Target, an HNH endonuclease sequence from Mycobacteriaceae: MIRREQQGRQELRKAQRTAAAEIASERGSYRPPRRNACRERSWESAADDANTVRLENRTWHLGKHLTEFVINAQVLTAEGWRTIEYVDCCHGSCHHHPQNGADPRHIARLDAIQDVTEAFRLAQDLMYERLRIIRR

Starting design, a 93-residue minibinder: RDLRRELERRLREFQDIHKEMERDLASDDFDDDDFDEELLLLLSEFGRERAELNRVVGRILRGDSGSYREYRRLYRELQGLVRRFERWRERRR

Here is the predicted structure of the unmutated complex.
């Protein structure tokens, strides 16, 4: 005979397994090479007319292949530019890290190096939309 | 009304082109350092001019019709930079 407490624990464990399976399905097998083996590029994109909000883009390449990127949404403070949100690639997935420190949100699954370029396009679109919202 | 929509449409068009420049700089078809430097310089120049156009359009939409001359100059300059980007793309294979 199953007690109410056992039923509650079973329901919780089931929900936890479902959440873990969803997270695992978001992660692909791609792992980038070490950054120090890659050529890095960096540039900024102003988002407002006063140049107080911007994107900072960092990309890494091995040969002609894009291997990794970071896109930082930044605001200008008295101490200089401060990153408030960003997108990066880790553990076979590209994630958006929101300003409030909430859990990262999935953007793209990375199974092979060829997936990184499309992930960059998706991340770029997301971050330009984030800047529009941050400005307002 | 039609002016606001048209100016905003043109700003969006230039933003889209700027995003294409960034995508090309990040692409995996890229293995010539001279093309890297040319695109990076073009991206920097286009971004600066686009930011200035945003400022001028803002003034026009707030009623400063005296800024329309500066708008036209910047628009033409940005169109020229778009043509340079298109030529750069044609040379890249």

The site spans target strands carrying R39, R41, W43 and S45, nearby loops, and a helical face running from T117 to Y128. The binder meets it with its first two helices and the loop between them. All structures and outcomes here come from prediction, not from laboratory measurement.

## Round 1: E22V/R23T/D31Q

Binder E22 hydrogen-bonds to target W43, S45, Q124 and Y128. Binder R23 pairs with target D125, and binder D31 rests against target K64. The E22V/R23T/D31Q form is predicted to grip far less tightly than the starting design. No reliable pose emerges. Valine cannot make glutamate's side-chain hydrogen bonds and threonine has no charge, so lost polar contacts may be responsible.

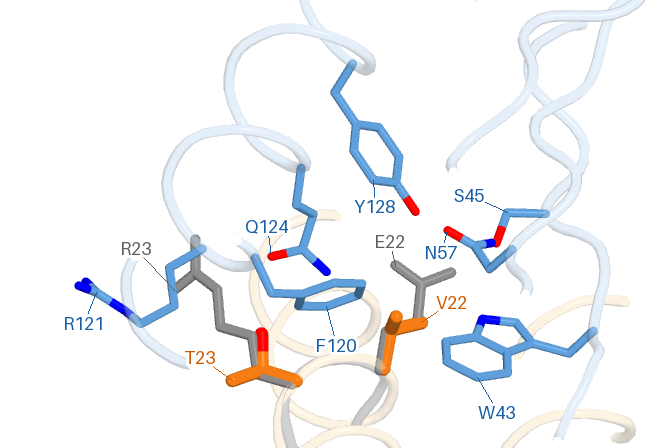
E22V and R23T near target W43, Q124 and Y128, with old side chains gray, new ones orange and target residues blue. In every panel, a dashed line is a polar contact in that particular model; a bond that most other predictions lack is treated as absent in the text.

## Round 2: Q79R

Binder Q79, in helix 3, has no steady contact with the target. With Q79R, the complex is expected to form far less readily. The model cannot place the binder with confidence, and the contacts do not explain why.

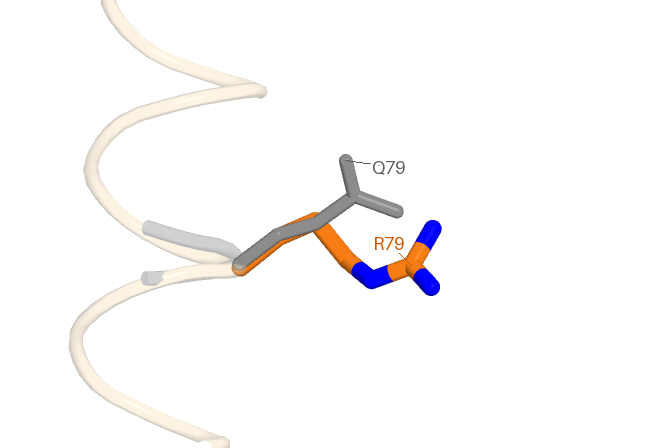
Q79R, with no target residue close enough to draw.

## Round 3: H18Q

Binder H18, in helix 1, packs against target S45. Set against the starting design, H18Q shows superior predicted binding and becomes the working design. Q18 only grazes target E44, S45 and Y128. A flexible amide may fit this polar edge more easily than a ring, though no new bond accounts for the gain.

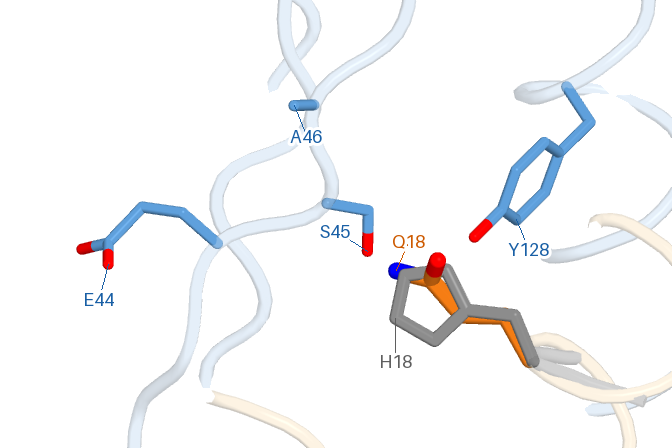
H18Q beside target E44, S45 and Y128.

## Round 4: E22Y/F30M/D31G

Binder E22 retains its hydrogen bonds, while in the binder's loop F30 brushes target K64 and D31 lies against it. E22Y/F30M/D31G probably binds far more loosely than the working design, according to the model. Its placement is uncertain. Tyrosine may be too bulky between target W43 and Y128, and glycine may loosen the loop.

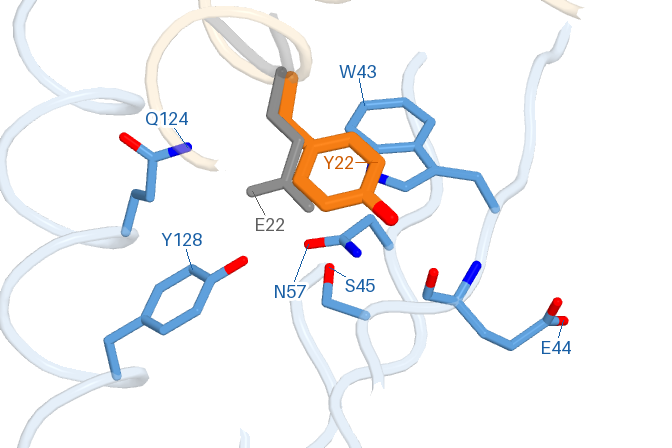
E22Y among target W43, Q124 and Y128.

## Round 5: K19P/L25I/F30W

Binder K19 packs on target Q124 and Y128 and forms a salt bridge with D125. Binder L25 touches target R41 and W43, and binder F30 skims target K64. The K19P/L25I/F30W form has a far weaker predicted grip. No dependable complex results. Proline is a plausible cause, since it removes the charge and tends to break helices.

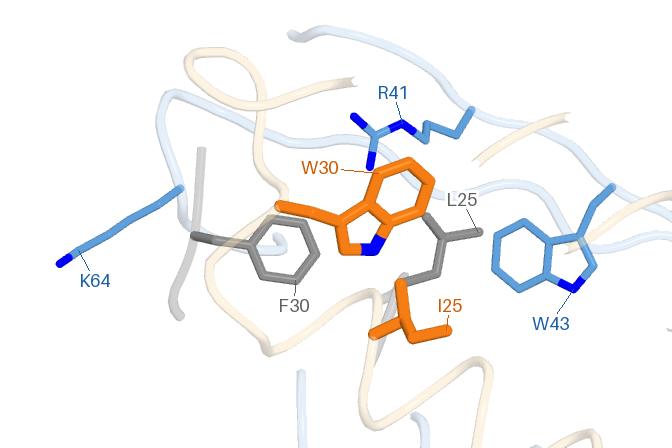
L25I and F30W near target R41, W43 and K64.

## Round 6: Q18L/K19Y/D28W

Binder Q18 lightly touches the target around S45, binder K19 pairs with target D125, and binder D28 packs on target H65. After Q18L/K19Y/D28W, the complex is predicted to form much less readily, and its geometry is unresolved. Three polar side chains become hydrophobic or aromatic, and losing the lysine's salt bridge may contribute.

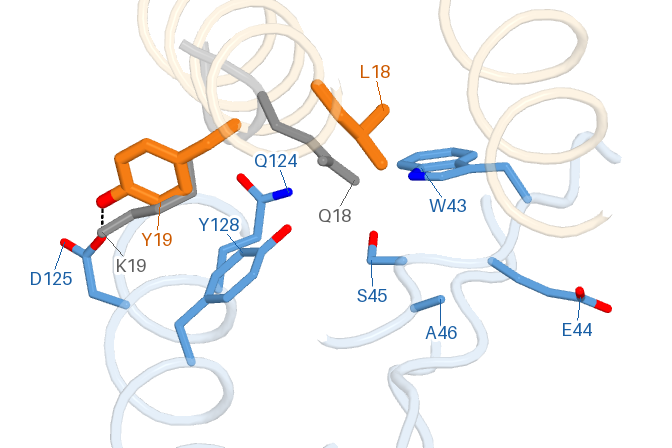
K19Y and Q18L near target S45, Q124, D125 and Y128.

## Round 7: R12E/D36R/G47S

Binder D36, in helix 2, forms salt bridges with target R39 and R41. Binder R12 and G47 make no steady contacts. Compared with the working design, R12E/D36R/G47S shows far superior computed binding, and all three changes are carried forward.

Despite the like charge of target R41, binder R36 packs against it and reaches target H61 with a hydrogen bond. Binder S47 bonds to the backbone of target E44, while binder E12 makes no steady contact. Binder Q18 also gains a bond to the E44 backbone, and binder A26 picks up target H61 and L66, though binder E22 loses its bond to target S45. The added contacts may explain the gain, but this round cannot apportion it.

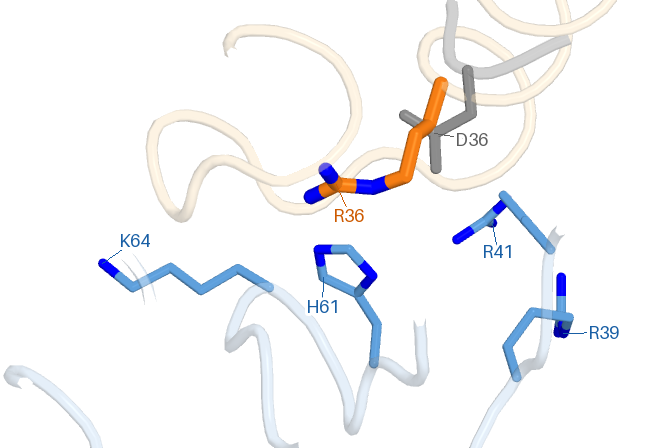
D36R among target R39, R41, H61 and K64.

## Round 8: K19I/E22L/L40F

Binder K19 and E22 make polar contacts with target W43, Q124, D125 and Y128, and binder L40 packs on target R41. The model marks K19I/E22L/L40F as probably much looser than the working design and settles on no pose. Isoleucine and leucine offer only hydrocarbon to a patch that seems to need polar partners.

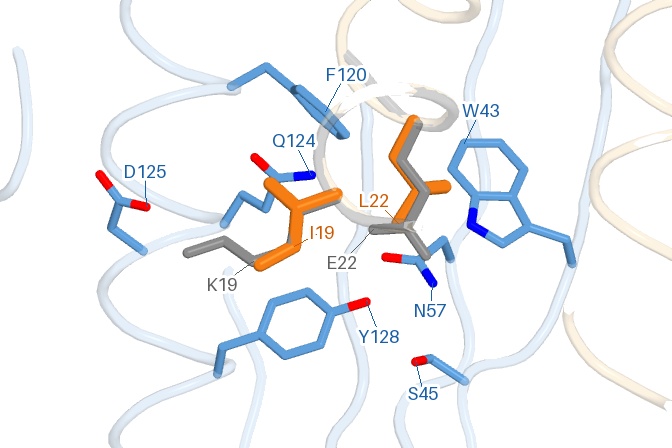
E22L and K19I near target W43, Q124, D125 and Y128.

## Round 9: A26D/F30Y/L43F

Binder A26 packs on target L66 and F120, binder F30 barely reaches target K64, and binder L43 lies on target W43. The A26D/F30Y/L43F form is expected to hold the target far less tightly. It has no trustworthy pose. Burying aspartate against hydrophobic residues is probably costly, and phenylalanine may crowd the target tryptophan.

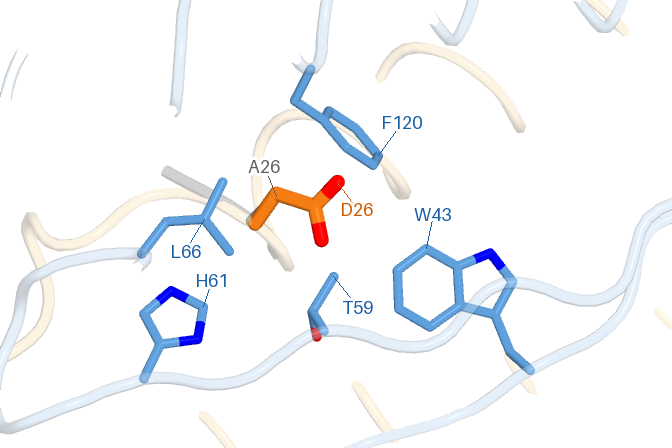
A26D near target H61, L66 and F120.

## Round 10: F30W/L40Q/R50S

Binder F30 grazes target K64, and binder L40 packs on target R41. Binder R50 hydrogen-bonds to target S45 and the A46 backbone. With F30W/L40Q/R50S, the complex is modelled as forming less readily. W30 adds nothing evident, Q40 only skims the target strand, and S50 makes no steady contact. Binder S47 also loses its bond to target E44. Reduced packing and hydrogen bonding along helix 2 probably explain the decline.

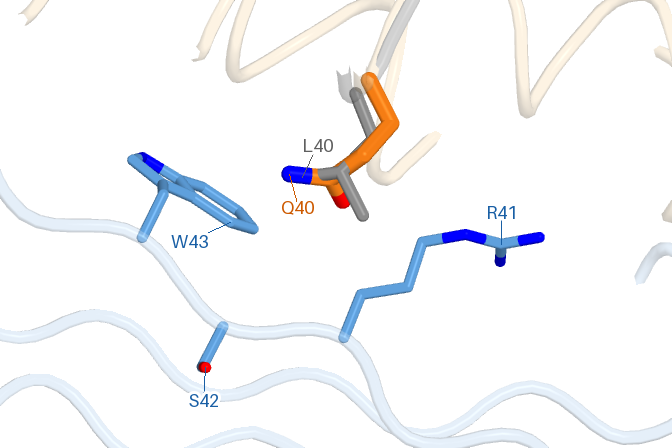
L40Q beside target R41, S42 and W43.

## Round 11: R36E

Binder R36 packs on target R41 and H61 and hydrogen-bonds to the histidine. Against the working design, the predicted binding of R36E is inferior. E36 forms a salt bridge with target R41 but does not contact H61, and binder A26 loses its packing on target L66. This single change suggests that arginine's reach matters more here than charge pairing.

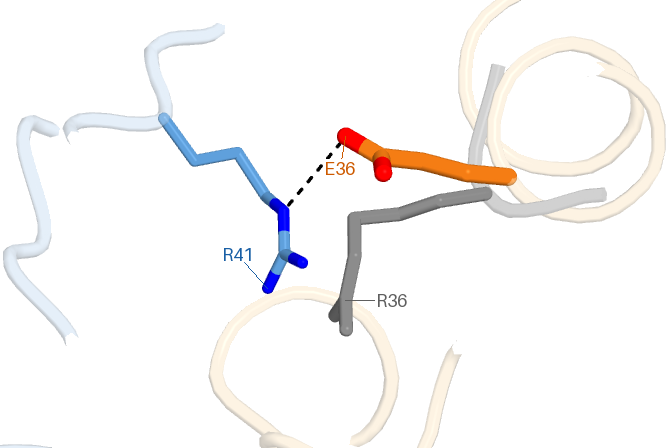
R36E beside target R41.

## Round 12: A26F

Binder A26 sits against target L66 and F120, with its backbone bonded to target H61. A26F is flagged by the prediction as probably looser. F26 packs on target T59, H61 and L66 but no longer on F120, and binder K19 and R23 lose their hydrogen bonds to target Q124. The ring appears too large, perhaps levering helix 1 away from the target helix.

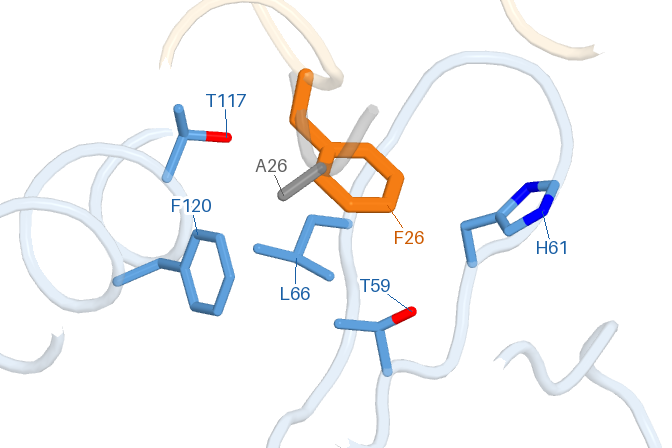
A26F among target T59, H61, L66 and F120.

## Round 13: D33A/L43Y/G58N

In helix 2, binder D33 pairs with target R39 and R41, binder L43 packs on target W43, and binder G58 grazes target D49. The D33A/L43Y/G58N form is computed to grip far less tightly. The binder adopts a different pose: Y43 packs on target Y30 and bonds to the R31 backbone, N58 touches target I23, and A33 has no steady partner. Lost salt bridges or extra bulk against target W43 could disfavor the earlier pose.

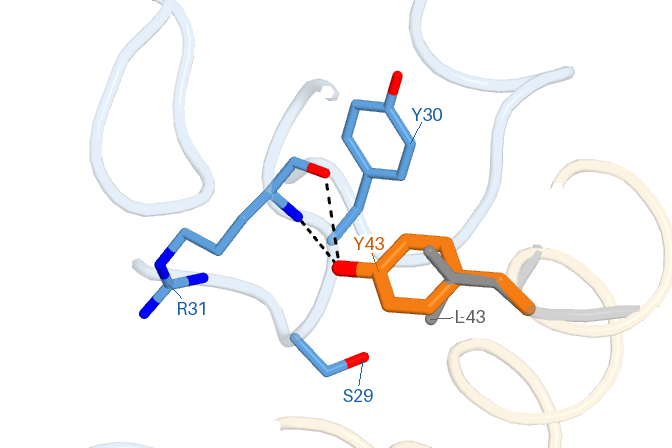
L43Y near target S29, Y30 and R31.

## Round 14: E22H/R50Y/R55F

Binder E22 bonds to target W43, Q124 and Y128, and binder R50 to target S45 and A46. Binder R55 lightly touches target D49 and N51. Following E22H/R50Y/R55F, the complex is expected to form far less readily. No convincing arrangement is found. Rigid rings probably cannot reproduce the hydrogen bonds of the glutamate and R50.

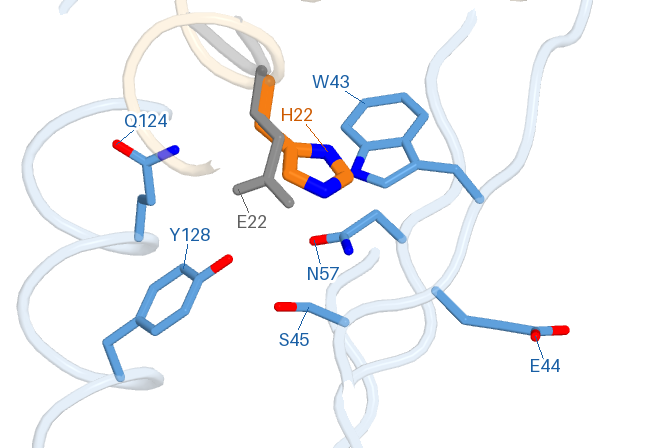
E22H among target W43, Q124 and Y128.

## Round 15: A26V/L40F/R55V

Binder A26 packs on target L66 and F120, binder L40 rests on target R41, and binder R55 brushes the target loop at D49. Set against the working design, A26V/L40F/R55V shows superior predicted binding and replaces it.

V26 keeps both hydrophobic partners, and its backbone now bonds to target T117. F40 covers target R41 and S42, V55 packs on target A50, and binder E22 gains contact with target F120. Closer packing plausibly outweighs the loss of binder S47's bond to target E44, though no change can be credited alone. L40F also appeared in round 8, which points to the changes at 19 and 22 as the likelier problem there.

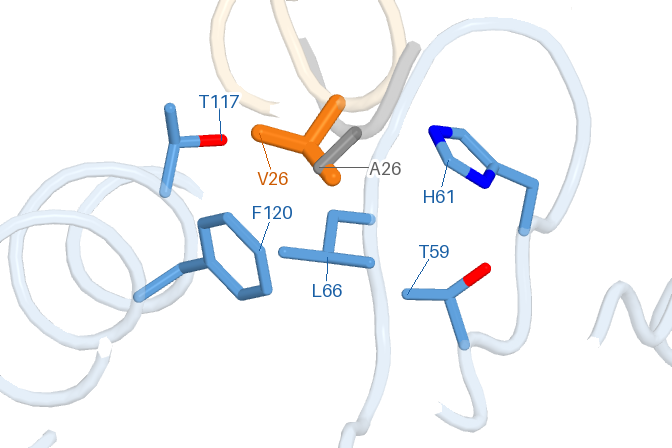
A26V near target L66, T117 and F120.

## Round 16: D31Q

Binder D31 packs against target K64. D31Q is probably indistinguishable from the working design in predicted binding, and is not adopted. Q31 has no steady contact, so this loop interaction seems dispensable. The large loss in round 1 therefore more likely came from E22V, R23T or both.

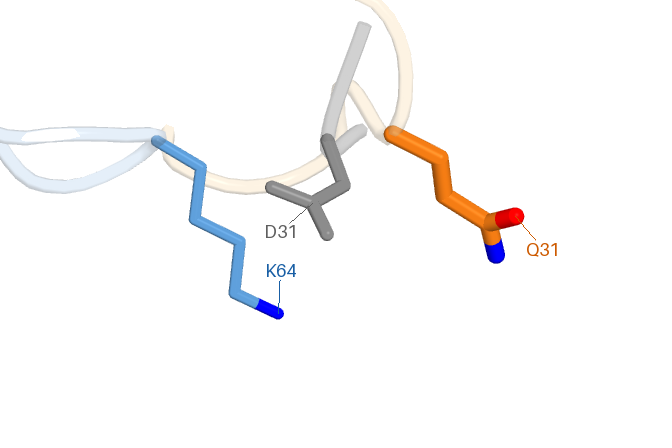
D31Q near target K64.

## The final design

The best design is that of round 15, which carries R12E/H18Q/A26V/D36R/L40F/G47S/R55V. It has a confidently modelled interface and far better predicted binding than the start.

Final sequence: RDLRRELERRLEEFQDIQKEMERDLVSDDFDDDDFREELFLLLSEFSRERAELNVVVGRILRGDSGSYREYRRLYRELQGLVRRFERWRERRR

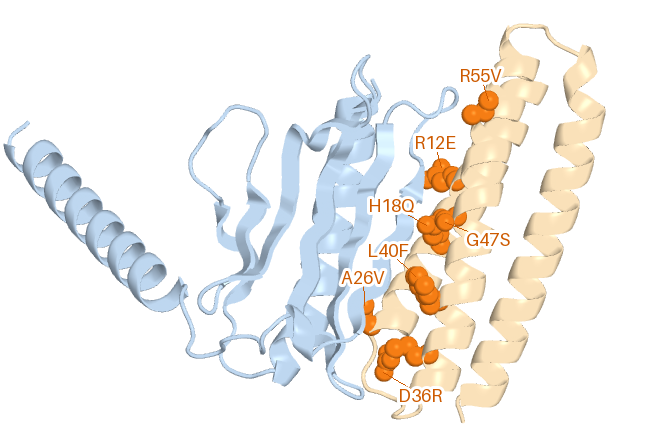
The final complex, with the target pale blue, the binder pale orange and the changed side chains as orange spheres.

On helix 1, the predictions favor a polar core: binder E22 bonded to target W43, Q124 and Y128, with binder K19 and R23 paired with target D125. Every variant altering these residues fares far worse, though each carries other changes too. Glutamine is preferred to histidine at binder position 18, and binder E12 ends up paired with target R132. Position 26 suits a small hydrophobic side chain, alanine or valine, against target L66 and F120.

On helix 2, the favored design places acidic D33 and E37 against target R39 and R41, but a long arginine at 36 that reaches target H61. It keeps hydrophobic packing at binder positions 40, 43 and 55, and binder R50 for hydrogen bonds to target S45 and A46. The loop contact at binder position 31 appears to matter little.

The predictions argue against phenylalanine at 26, glutamate at 36 and the helix 3 change Q79R, each tested alone. From combined changes, they more tentatively disfavor hydrophobic or ring side chains at 19 and 22, aspartate at 26 and aromatic residues at 43.